The binder covers a largely helical surface of an archaeal DUF211 domain-containing protein. Two helical stretches and their adjoining loops present a mix of aliphatic side chains, tyrosines and charged groups to an antibody Fv.

Target sequence: MGETTTTVRIRRLVLDVLKPHQPRMDVLAYAVAELAGVNSVNLTRTETDSSTEGIVVTIVGDNLIYKDIENVLRDYGSSIHSVDEVVAGEQIIDSVALPDEEER

Starting Fv: VH: EVQLVQSGAEVKKPGASVKVSCKASGYNFDYRAIHWVRQAPGQGLEWIGGIVAVDGWTYYRRKFQGRVTMTADTSTSTVYMELSSLRSEDTAVYYCARGSARKRTGPNLFDYWGQGTLVTVSS VL: DVQVTQSPSSLSASVGDRVTITCRSSQSIDDDNGSNRLSWYLHKPGKAPQLLIYDVSSRLSGVPDRFSGSGSGTDFTLTISSLQPEDFATYYCLQKHDTTATFGQGTKVEIK

The predicted pose of the binder on its target:
């Protein structure tokens, strides 16, 4: 491990989300998965009523930006009820590849 | 290349309906929102609503609720906006616009626009 | 849902001038905290509107450095540092709240 600046990033989020019946789960999942820094997303329905669904949104990635995720959910009529899990970790950057580069 | 091509100008009488089309190409049409925005003569831009094509999910500005219907045909990558019970104040240029690509950080913004369709409502 | 007010409604300026346009969103219509999802558009007669700035301050690829955006909360600003001949147009801010979007009424920038 060289003399690089370590960068702590959010790597995983588990969100309890209130979703209207539309859009469909695949539409919402696609939208979240397209965000920069997101590698994959899982949506699992936990409950439903006449107008909304409770879902668990699990997001894994290299650099999760909570505000961007929240904004996409709002664009699609959903809201975050609670943040149930957060995983943060370091990204080690070599001096030559100083920016938040891919690298590894 | 992303392109949005709209149908031609329309002249309508009050009380009639108009249906404007917007044909999209160059991106994943099914999962992207298309929005409609209009500009009446001498006025600013006004957002009308949007649709996600694959789902048919629509969301309209309250002012237009009940008069506007948006639909999509994924087989032709075309969105339609129908506005009913036309009034003279509905005379405007109507634009379709794509919600921004999600691979860039940011909300659903209007990054590509159609050329506009003039709808004239006169007696 | 949200009311958005631009200032000024119009202005006259010369090539090379610094131009500042402001945008204020209402808090009384939608209590969704008014997210900072604010963008700026340029609109010329006979052409489709063009996105310039998104997420308050991010320039779309190809937009000249003379355009900058700033602001937070309910108050936002578009600045053109040195006005060019192609910049005479009407500028709109757009505030997005949840599924809905609201344009400001526009600011027309005219040749003096």
């Amino acid at each position: 491990m060289g003399e690089t600046t370590t960068t702590v990033r959010i790597r995983r989020l588990v969100l309890d989300v209130l979703k209207p019946h539309q859009p469909r789960m695949d539409v919402l999942a696609y939208a979240v998965a397209e965000l920069a820094g997101v590698n994959s997303v899982n949506l699992t329905r936990t409950e439903t009523d006449s107008s909304t669904e409770g879902i668990v949104v699990t997001i894994v990635g290299d650099n999760l930006i909570y505000k961007d995720i929240e904004n996409v959910l709002r664009d699609y009529g959903s809201s975050i009820h609670s943040v149930d899990e957060v995983v943060a970790g370091e990204q080690i950057i070599d001096s030559v590849a100083l920016p938040d580069e891919e690298e590894r | 290349e992303v392109q949005l091509v709209q149908s031609g100008a329309e002249v309508k009488k009050p009380g009639a309906s108009v249906k404007v089309s917007c044909k999209a190409s160059g991106y994943n049409f099914d999962y992207r929102a298309i929005h409609w925005v209009r500009q009446a003569p001498g006025q600013g831009l006004e957002w009308i609503g949007g649709i996600v094509a694959v789902d048919g999910w629509t969301y309209y500005r309250r002012k237009f609720q009940g008069r506007v219907t948006m639909t999509a045909d994924t087989s032709t990558s075309t969105v339609y906006m129908e506005l009913s019970s036309l009034r003279s104040e509905d005379t405007a240029v109507y634009y379709c616009a794509r919600g921004s690509a999600r691979k860039r950080t940011g909300p659903n913004l209007f990054d590509y626009w159609g050329q506009g369709t003039l709808v004239t409502v006169s007696s | 849902d949200v009311q958005v007010t631009q200032s000024p409604s119009s202005l006259s300026a010369s090539v090379g001038d610094r131009v500042t346009i402001t945008c204020r969103s209402s808090q009384s219509i939608d209590d969704d905290n008014g997210s900072n999802r604010l963008s700026w558009y340029l609109h010329k007669p006979g052409k489709a509107p063009q996105l310039l700035i998104y997420d308050v301050s991010s320039r779309l690829s190809g937009v000249p450095d003379r355009f900058s955006g700033s602001g937070s909360g309910t108050d936002f600003t578009l600045t053109i540092s040195s006005l060019q001949p192609e910049d005479f147009a009407t500028y709109y801010c757009l505030q997005k709240h949840d599924t809905t979007a609201t344009f400001g009424q526009g600011t027309k920038v005219e040749i003096k």

Every structure and binding outcome here is computed, and none has been checked by experiment. Numbering runs sequentially along each chain, without an antibody scheme. Binder residues carry a VH or VL prefix, and unprefixed residues belong to the target.

In the starting model, VH Y31 lies against D26, V27 and Y30 and hydrogen-bonds to D26, while VH N28 hydrogen-bonds to Y30. VH V52, VH D55 and VH W57 together cover Q22, P23, R24, V27 and Y76, and VH R32 and VH R102 meet E34. On the other helix, D75 touches VH N108 and forms salt bridges with VL R37 and VL K96. Each mutant is built on the best design so far, the incumbent, and compared with it.

## Mutant 1: VL N33D and VL T99R

Against the target, VL N33D with VL T99R makes for a far worse predicted binder. VL N33, in CDR-L1, has no persistent contact, and VL T99, in CDR-L3, only grazes the stretch from R74 to G77. The mutant cannot be placed reliably on the target, so there are no new contacts to read. An arginine near R74 could bring crowding or repulsion, but either change may be responsible. Neither is kept.

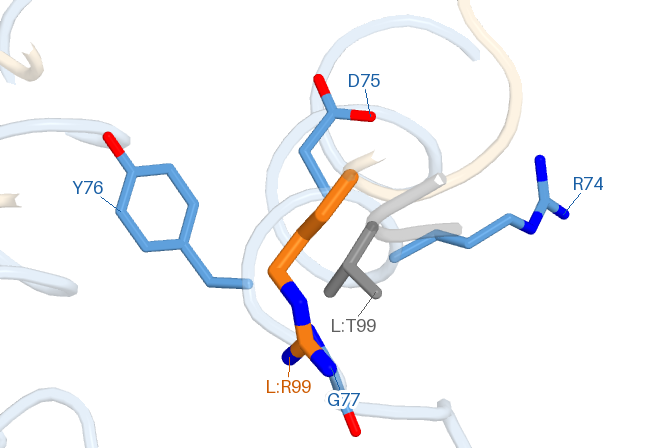
VL T99R beside target R74, D75, Y76 and G77, with the old side chain gray, the new one orange and the target residues blue. Each close-up shows one of several predicted models, with close polar atoms joined by dashes; a bond that most other predictions lack is treated as absent in the text.

## Mutant 2: VH N108R and VL R37Y

For the mutant with VH N108R and VL R37Y, predicted affinity falls relative to the incumbent. Both original residues meet D75: VH N108 rests against it from CDR-H3, and VL R37 pairs with its charge from CDR-L1 while touching N71. The mutant's binding geometry is uncertain. Tyrosine cannot preserve the salt bridge, and a new arginine on VH apparently does not make up for it. The starting design stays.

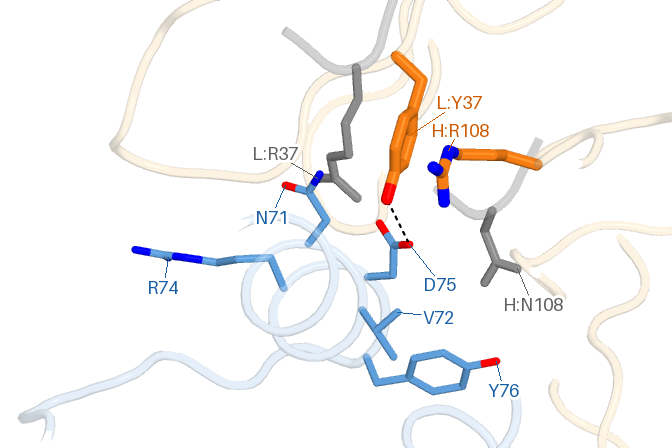
VL R37Y and VH N108R near target N71, V72, R74, D75 and Y76.

## Mutant 3: VL R37Y

VL R37Y alone is flagged for a large predicted loss of affinity. Again no dependable pose emerges, but here the effect belongs to a single change. The likely cost is the charge pairing with D75, perhaps compounded by a rigid ring where a flexible side chain lay against N71. The previous mutant suffers less, though without a trustworthy structure for either we cannot say why. The arginine stays.

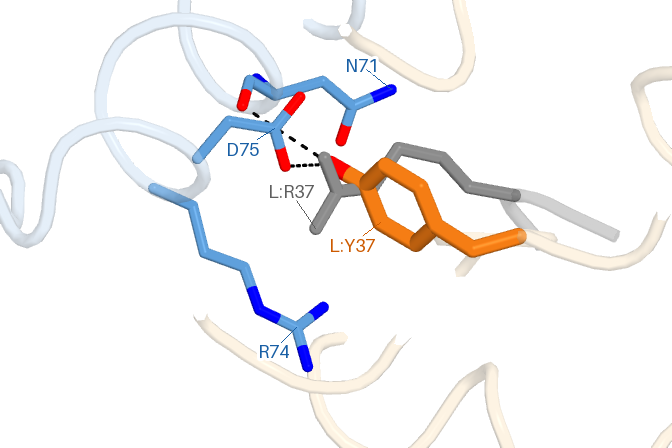
VL R37Y with target N71, R74 and D75.

## Mutant 4: VH G56R and VL T99V

Next to the incumbent, the mutant with VH G56R and VL T99V is predicted to bind about equally well. In CDR-H2, the arginine merely brushes Q22, as the glycine does. VL V99 settles against Y76, a reasonable partner for a nonpolar side chain, and VH D55 gains a hydrogen bond to Q22. These additions bring no clear net benefit, and neither change is carried forward.

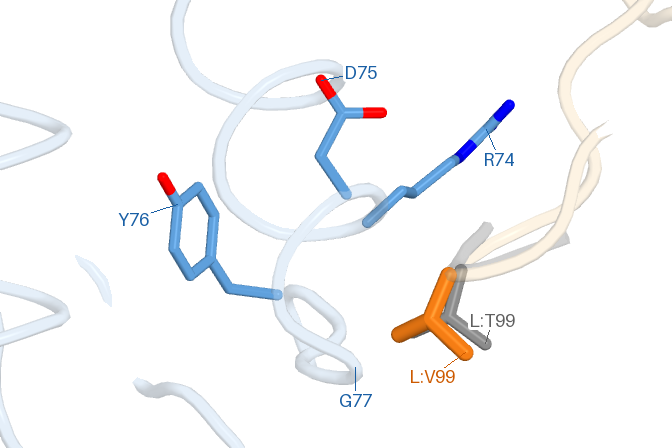
VL T99V alongside target R74, D75, Y76 and G77.

## Mutant 5: VH R104D and VL D32S

The takeaway for VH R104D with VL D32S is that predicted binding improves. Neither the CDR-H3 position nor the CDR-L1 position holds a lasting contact with the target, before or after, so contacts do not explain the gain. Loop conformation or longer-range electrostatics might. Both changes pass into the new incumbent.

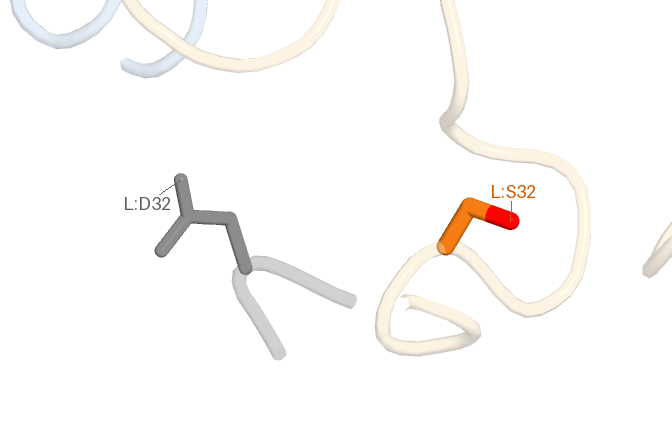
VL D32S, with the old binder laid onto the new pose and no target residue close enough to draw.

## Mutant 6: VH A101L and VH R102G

Together, VH A101L and VH R102G make for a better predicted binder. In the incumbent's CDR-H3, VH A101 hardly reaches E34 and L35, and VH R102 now only skims E34. The leucine packs against Y30 and E34, while the glycine stays lightly in touch with E34 and L35. Elsewhere, VH P107 comes to rest on V72, and VH R32 loses its salt bridge to E34.

Better nonpolar packing plausibly outweighs that loss, with glycine perhaps letting the loop adjust, although the two contributions cannot be separated. This mutant becomes the incumbent.

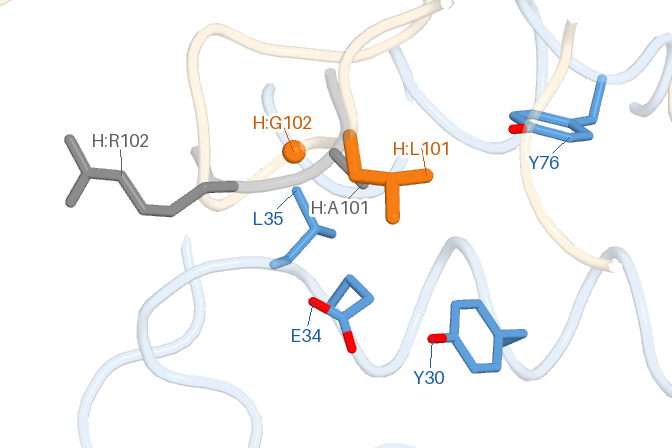
VH A101L and VH R102G with target Y30, E34, L35 and Y76.

## Mutant 7: VH V52M and VL K96Y

With VH V52M and VL K96Y, computed affinity falls far below the incumbent's. VH V52 in CDR-H2 normally sits on V27, and VL K96 in CDR-L3 forms a salt bridge with D75. The model offers no credible placement for the mutant. Removing a positive partner of D75 echoes VL R37Y, but the longer methionine could also fit poorly beside V27. Both changes are dropped.

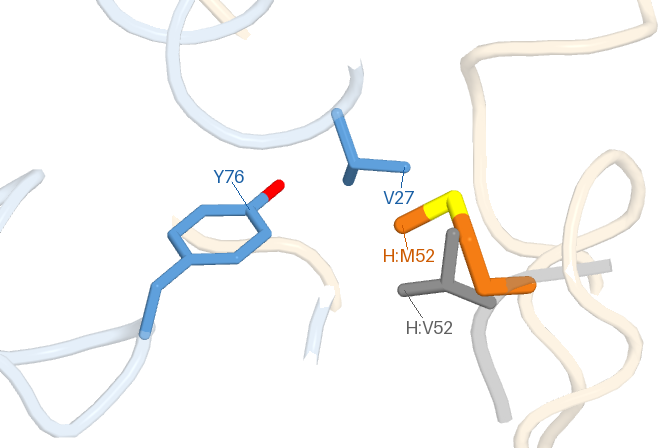
VH V52M near target V27 and Y76.

## Mutant 8: VH D55M and VL N33Y

The pair VH D55M and VL N33Y is flagged for a steep loss of predicted affinity. VH D55 fits closely against P23, R24 and V27, hydrogen-bonding to Q22 through its own backbone and to the backbone of R24 through its side chain. Methionine keeps neither bond and lies against P23 and Y76. VL N33 is at the fringe of K67, E70 and R74, and the tyrosine only grazes K67.

The whole pose shifts. VH D30 pairs with R24, VH R32 pairs with E34 and VH V54 meets V27, but VH N28 loses Y30, VH V52 loses V27 and VH W57 loses Q22. This suggests that the aspartate helps hold the binder in register, though the VL change may contribute. The incumbent stands.

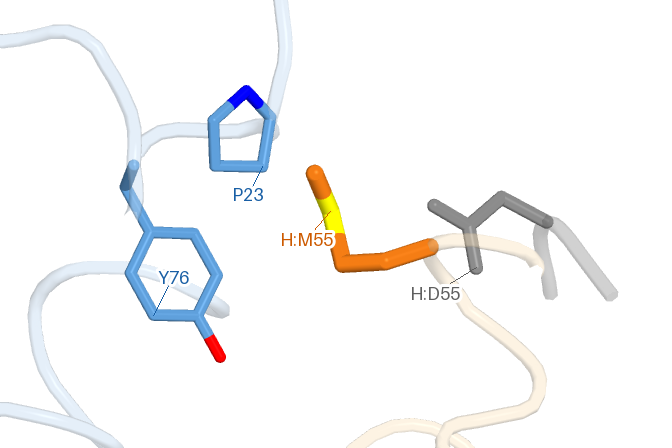
VH D55M with target P23 and Y76, the old binder laid onto the new pose.

## Mutant 9: VH V54D and VL N33K

Compared with the incumbent, the mutant carrying VH V54D and VL N33K is expected to bind far worse. The original contacts are slight, VH V54 with R24 and V27, and VL N33 with K67, E70 and R74. The mutant has no reliable pose. A carboxylate beside nonpolar V27 could be costly, as could a lysine near K67 and R74, but both are conjecture. Neither change is retained.

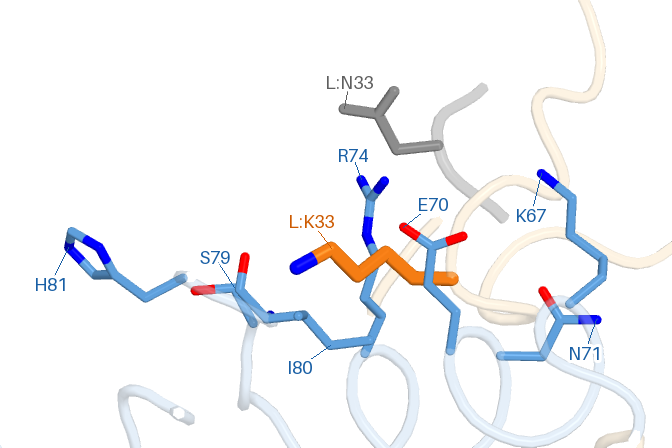
VL N33K near target residues including K67, E70, N71 and R74, the mutant laid onto the earlier design's pose.

## Mutant 10: VH N108G

For VH N108G, the upshot is that modelled binding improves. The incumbent's asparagine touches D75 and hydrogen-bonds to it, whereas glycine scarcely reaches it. Meanwhile the neighbouring VH P107 adds L35 to its contact with V72. Removing the side chain probably lets CDR-H3 settle onto this nonpolar patch, and D75 still has its charged partners on VL. The change joins the incumbent.

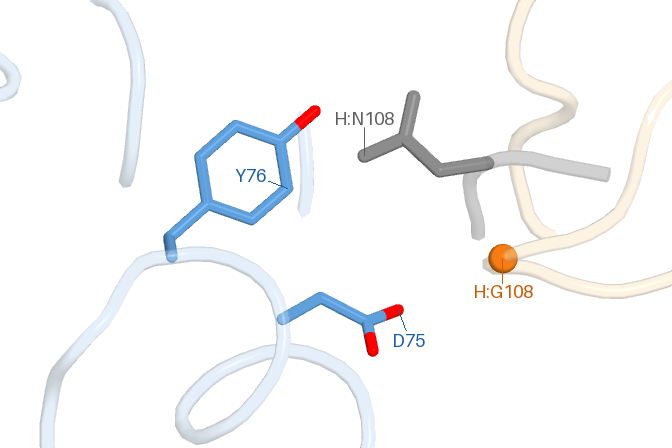
VH N108G beside target D75 and Y76.

## Mutant 11: VH Y31R and VH P107T

Against the target, VH Y31R with VH P107T makes for a worse predicted binder. In CDR-H1, arginine replaces the tyrosine's hydrogen bond to D26 with a salt bridge and still lies along V27 and Y30, but the bond from VH N28 to Y30 disappears. Threonine keeps V72, gives up L35, touches N71 and hydrogen-bonds to D75. The new polar contacts seem not to repay the fit of one or both original rings. The incumbent is unchanged.

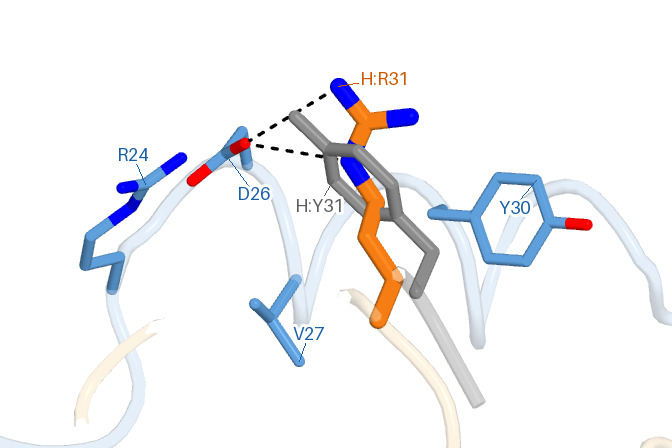
VH Y31R with target R24, D26, V27 and Y30.

## Mutant 12: VH V52W and VL S32I

For VH V52W with VL S32I, expected affinity drops relative to the incumbent. Tryptophan gives up the valine's contact with V27 to pack against Y76 and hydrogen-bond to it, and VL T99 gains hydrogen bonds to the backbone of R74 and D75. VL position 32 stays clear of the target with either residue. Losing the compact fit on V27 is the more obvious suspect, though it is not tested alone. Both changes are set aside.

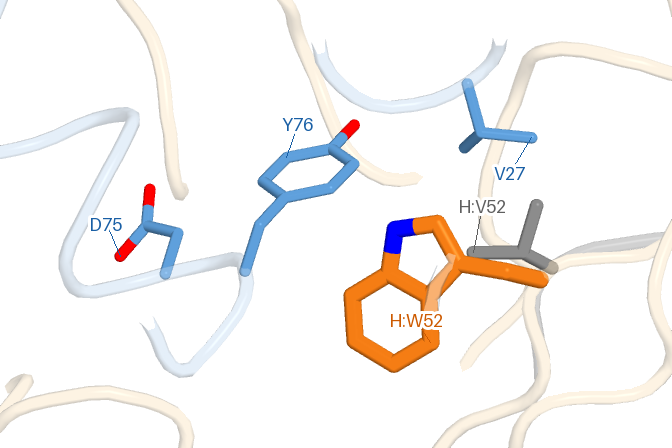
VH V52W with target V27, D75 and Y76.

## Mutant 13: VL S32D

VL S32D is flagged as making little difference to predicted affinity. It restores the starting aspartate, and neither side chain engages the target consistently. This hints that VH R104D supplies the gain in mutant 5, although the background has since changed. The incumbent keeps its serine.

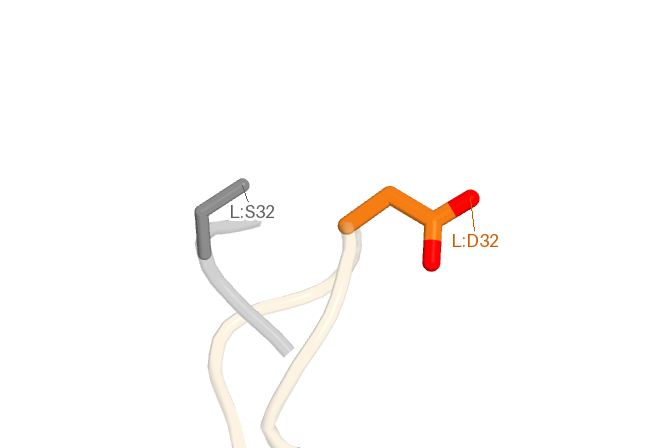
VL S32D, with the old binder laid onto the new pose and no target residue near enough to show.

## Mutant 14: VH P107I and VH L109T

Beside the incumbent, the mutant with VH P107I and VH L109T is modelled to bind about as well. Isoleucine preserves the contacts with L35 and V72 and extends to D68 and N71, while VH position 109 remains off the interface. VH N28 gains packing against Y30, but VH V54 leaves R24, VH L101 leaves Y30, and VH K103 loses its backbone-to-backbone hydrogen bond with E34. Gains and losses appear to cancel, so the incumbent stays.

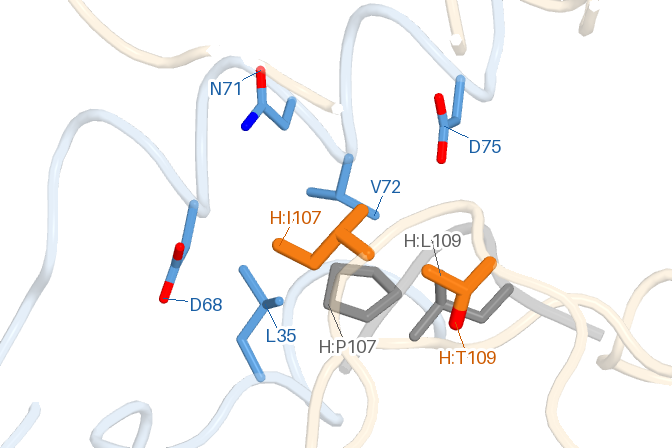
VH P107I and VH L109T with target L35, D68, N71, V72 and D75.

## Mutant 15: VL R37Y and VL T99P

The takeaway for VL R37Y with VL T99P is that predicted binding deteriorates sharply. The arginine that meets N71 and D75 is removed, and no convincing pose results. Proline might also distort CDR-L3 where it skirts R74 to G77, but VL R37Y alone is similarly damaging in the starting design, so the proline need not be at fault. Neither change is kept.

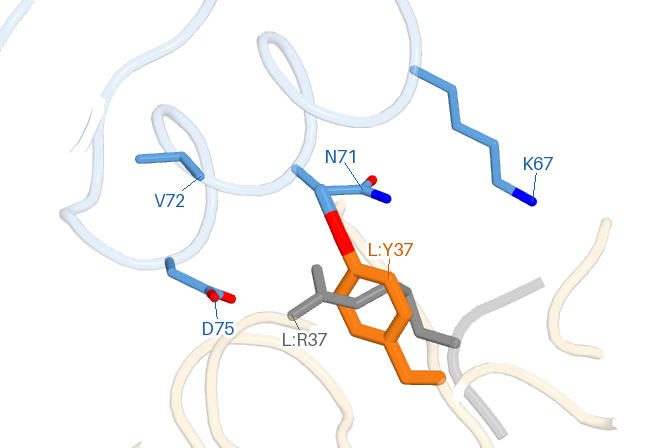
VL R37Y with target K67, N71, V72 and D75.

## The best design and what the target favors

The best design is mutant 10, which carries VH A101L, VH R102G, VH R104D, VH N108G and VL D32S. It is predicted to bind far better than the start, and its interface is modelled with confidence.

Final Fv: VH: EVQLVQSGAEVKKPGASVKVSCKASGYNFDYRAIHWVRQAPGQGLEWIGGIVAVDGWTYYRRKFQGRVTMTADTSTSTVYMELSSLRSEDTAVYYCARGSLGKDTGPGLFDYWGQGTLVTVSS VL: DVQVTQSPSSLSASVGDRVTITCRSSQSIDDSNGSNRLSWYLHKPGKAPQLLIYDVSSRLSGVPDRFSGSGSGTDFTLTISSLQPEDFATYYCLQKHDTTATFGQGTKVEIK

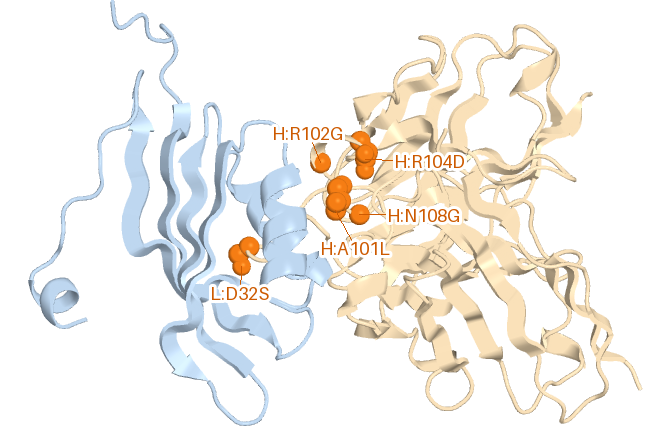
The whole final complex, with the target pale blue, the binder pale orange and the side chains that differ from the start as orange spheres.

The predictions favor positive side chains facing D75, at VL R37 and probably VL K96, though only the former is tested alone. Nearby in the final model, VL D98 pairs with R74 and the backbone of VL G34 hydrogen-bonds to K67. Across the site, paired changes suggest keeping an aromatic VH Y31 over D26, V27 and Y30, a compact VH V52 on V27, and VH D55 bonded to the loop from Q22 to R24. VH N28, VH V54 and VH W57 complete that side.

In CDR-H3, the models favor nonpolar side chains next to glycines: VH L101 against Y30, A31 and E34, and proline or isoleucine at VH position 107 against L35 and V72. Between them, VH K103 bonds to the backbone of E34, and VH D104 may help indirectly.

They argue against tyrosine in place of D75's charged partners and, less certainly, against bulk at VH position 52 or an acid at VH position 54. VL N33 also deserves caution, since every mutant that alters it fares far worse in prediction, albeit always alongside another change. Extra hydrogen bonds and salt bridges do not by themselves raise predicted affinity here. The favored binder keeps D75 paired with positive charge and packs CDR-H3 closely against Y30, L35 and V72.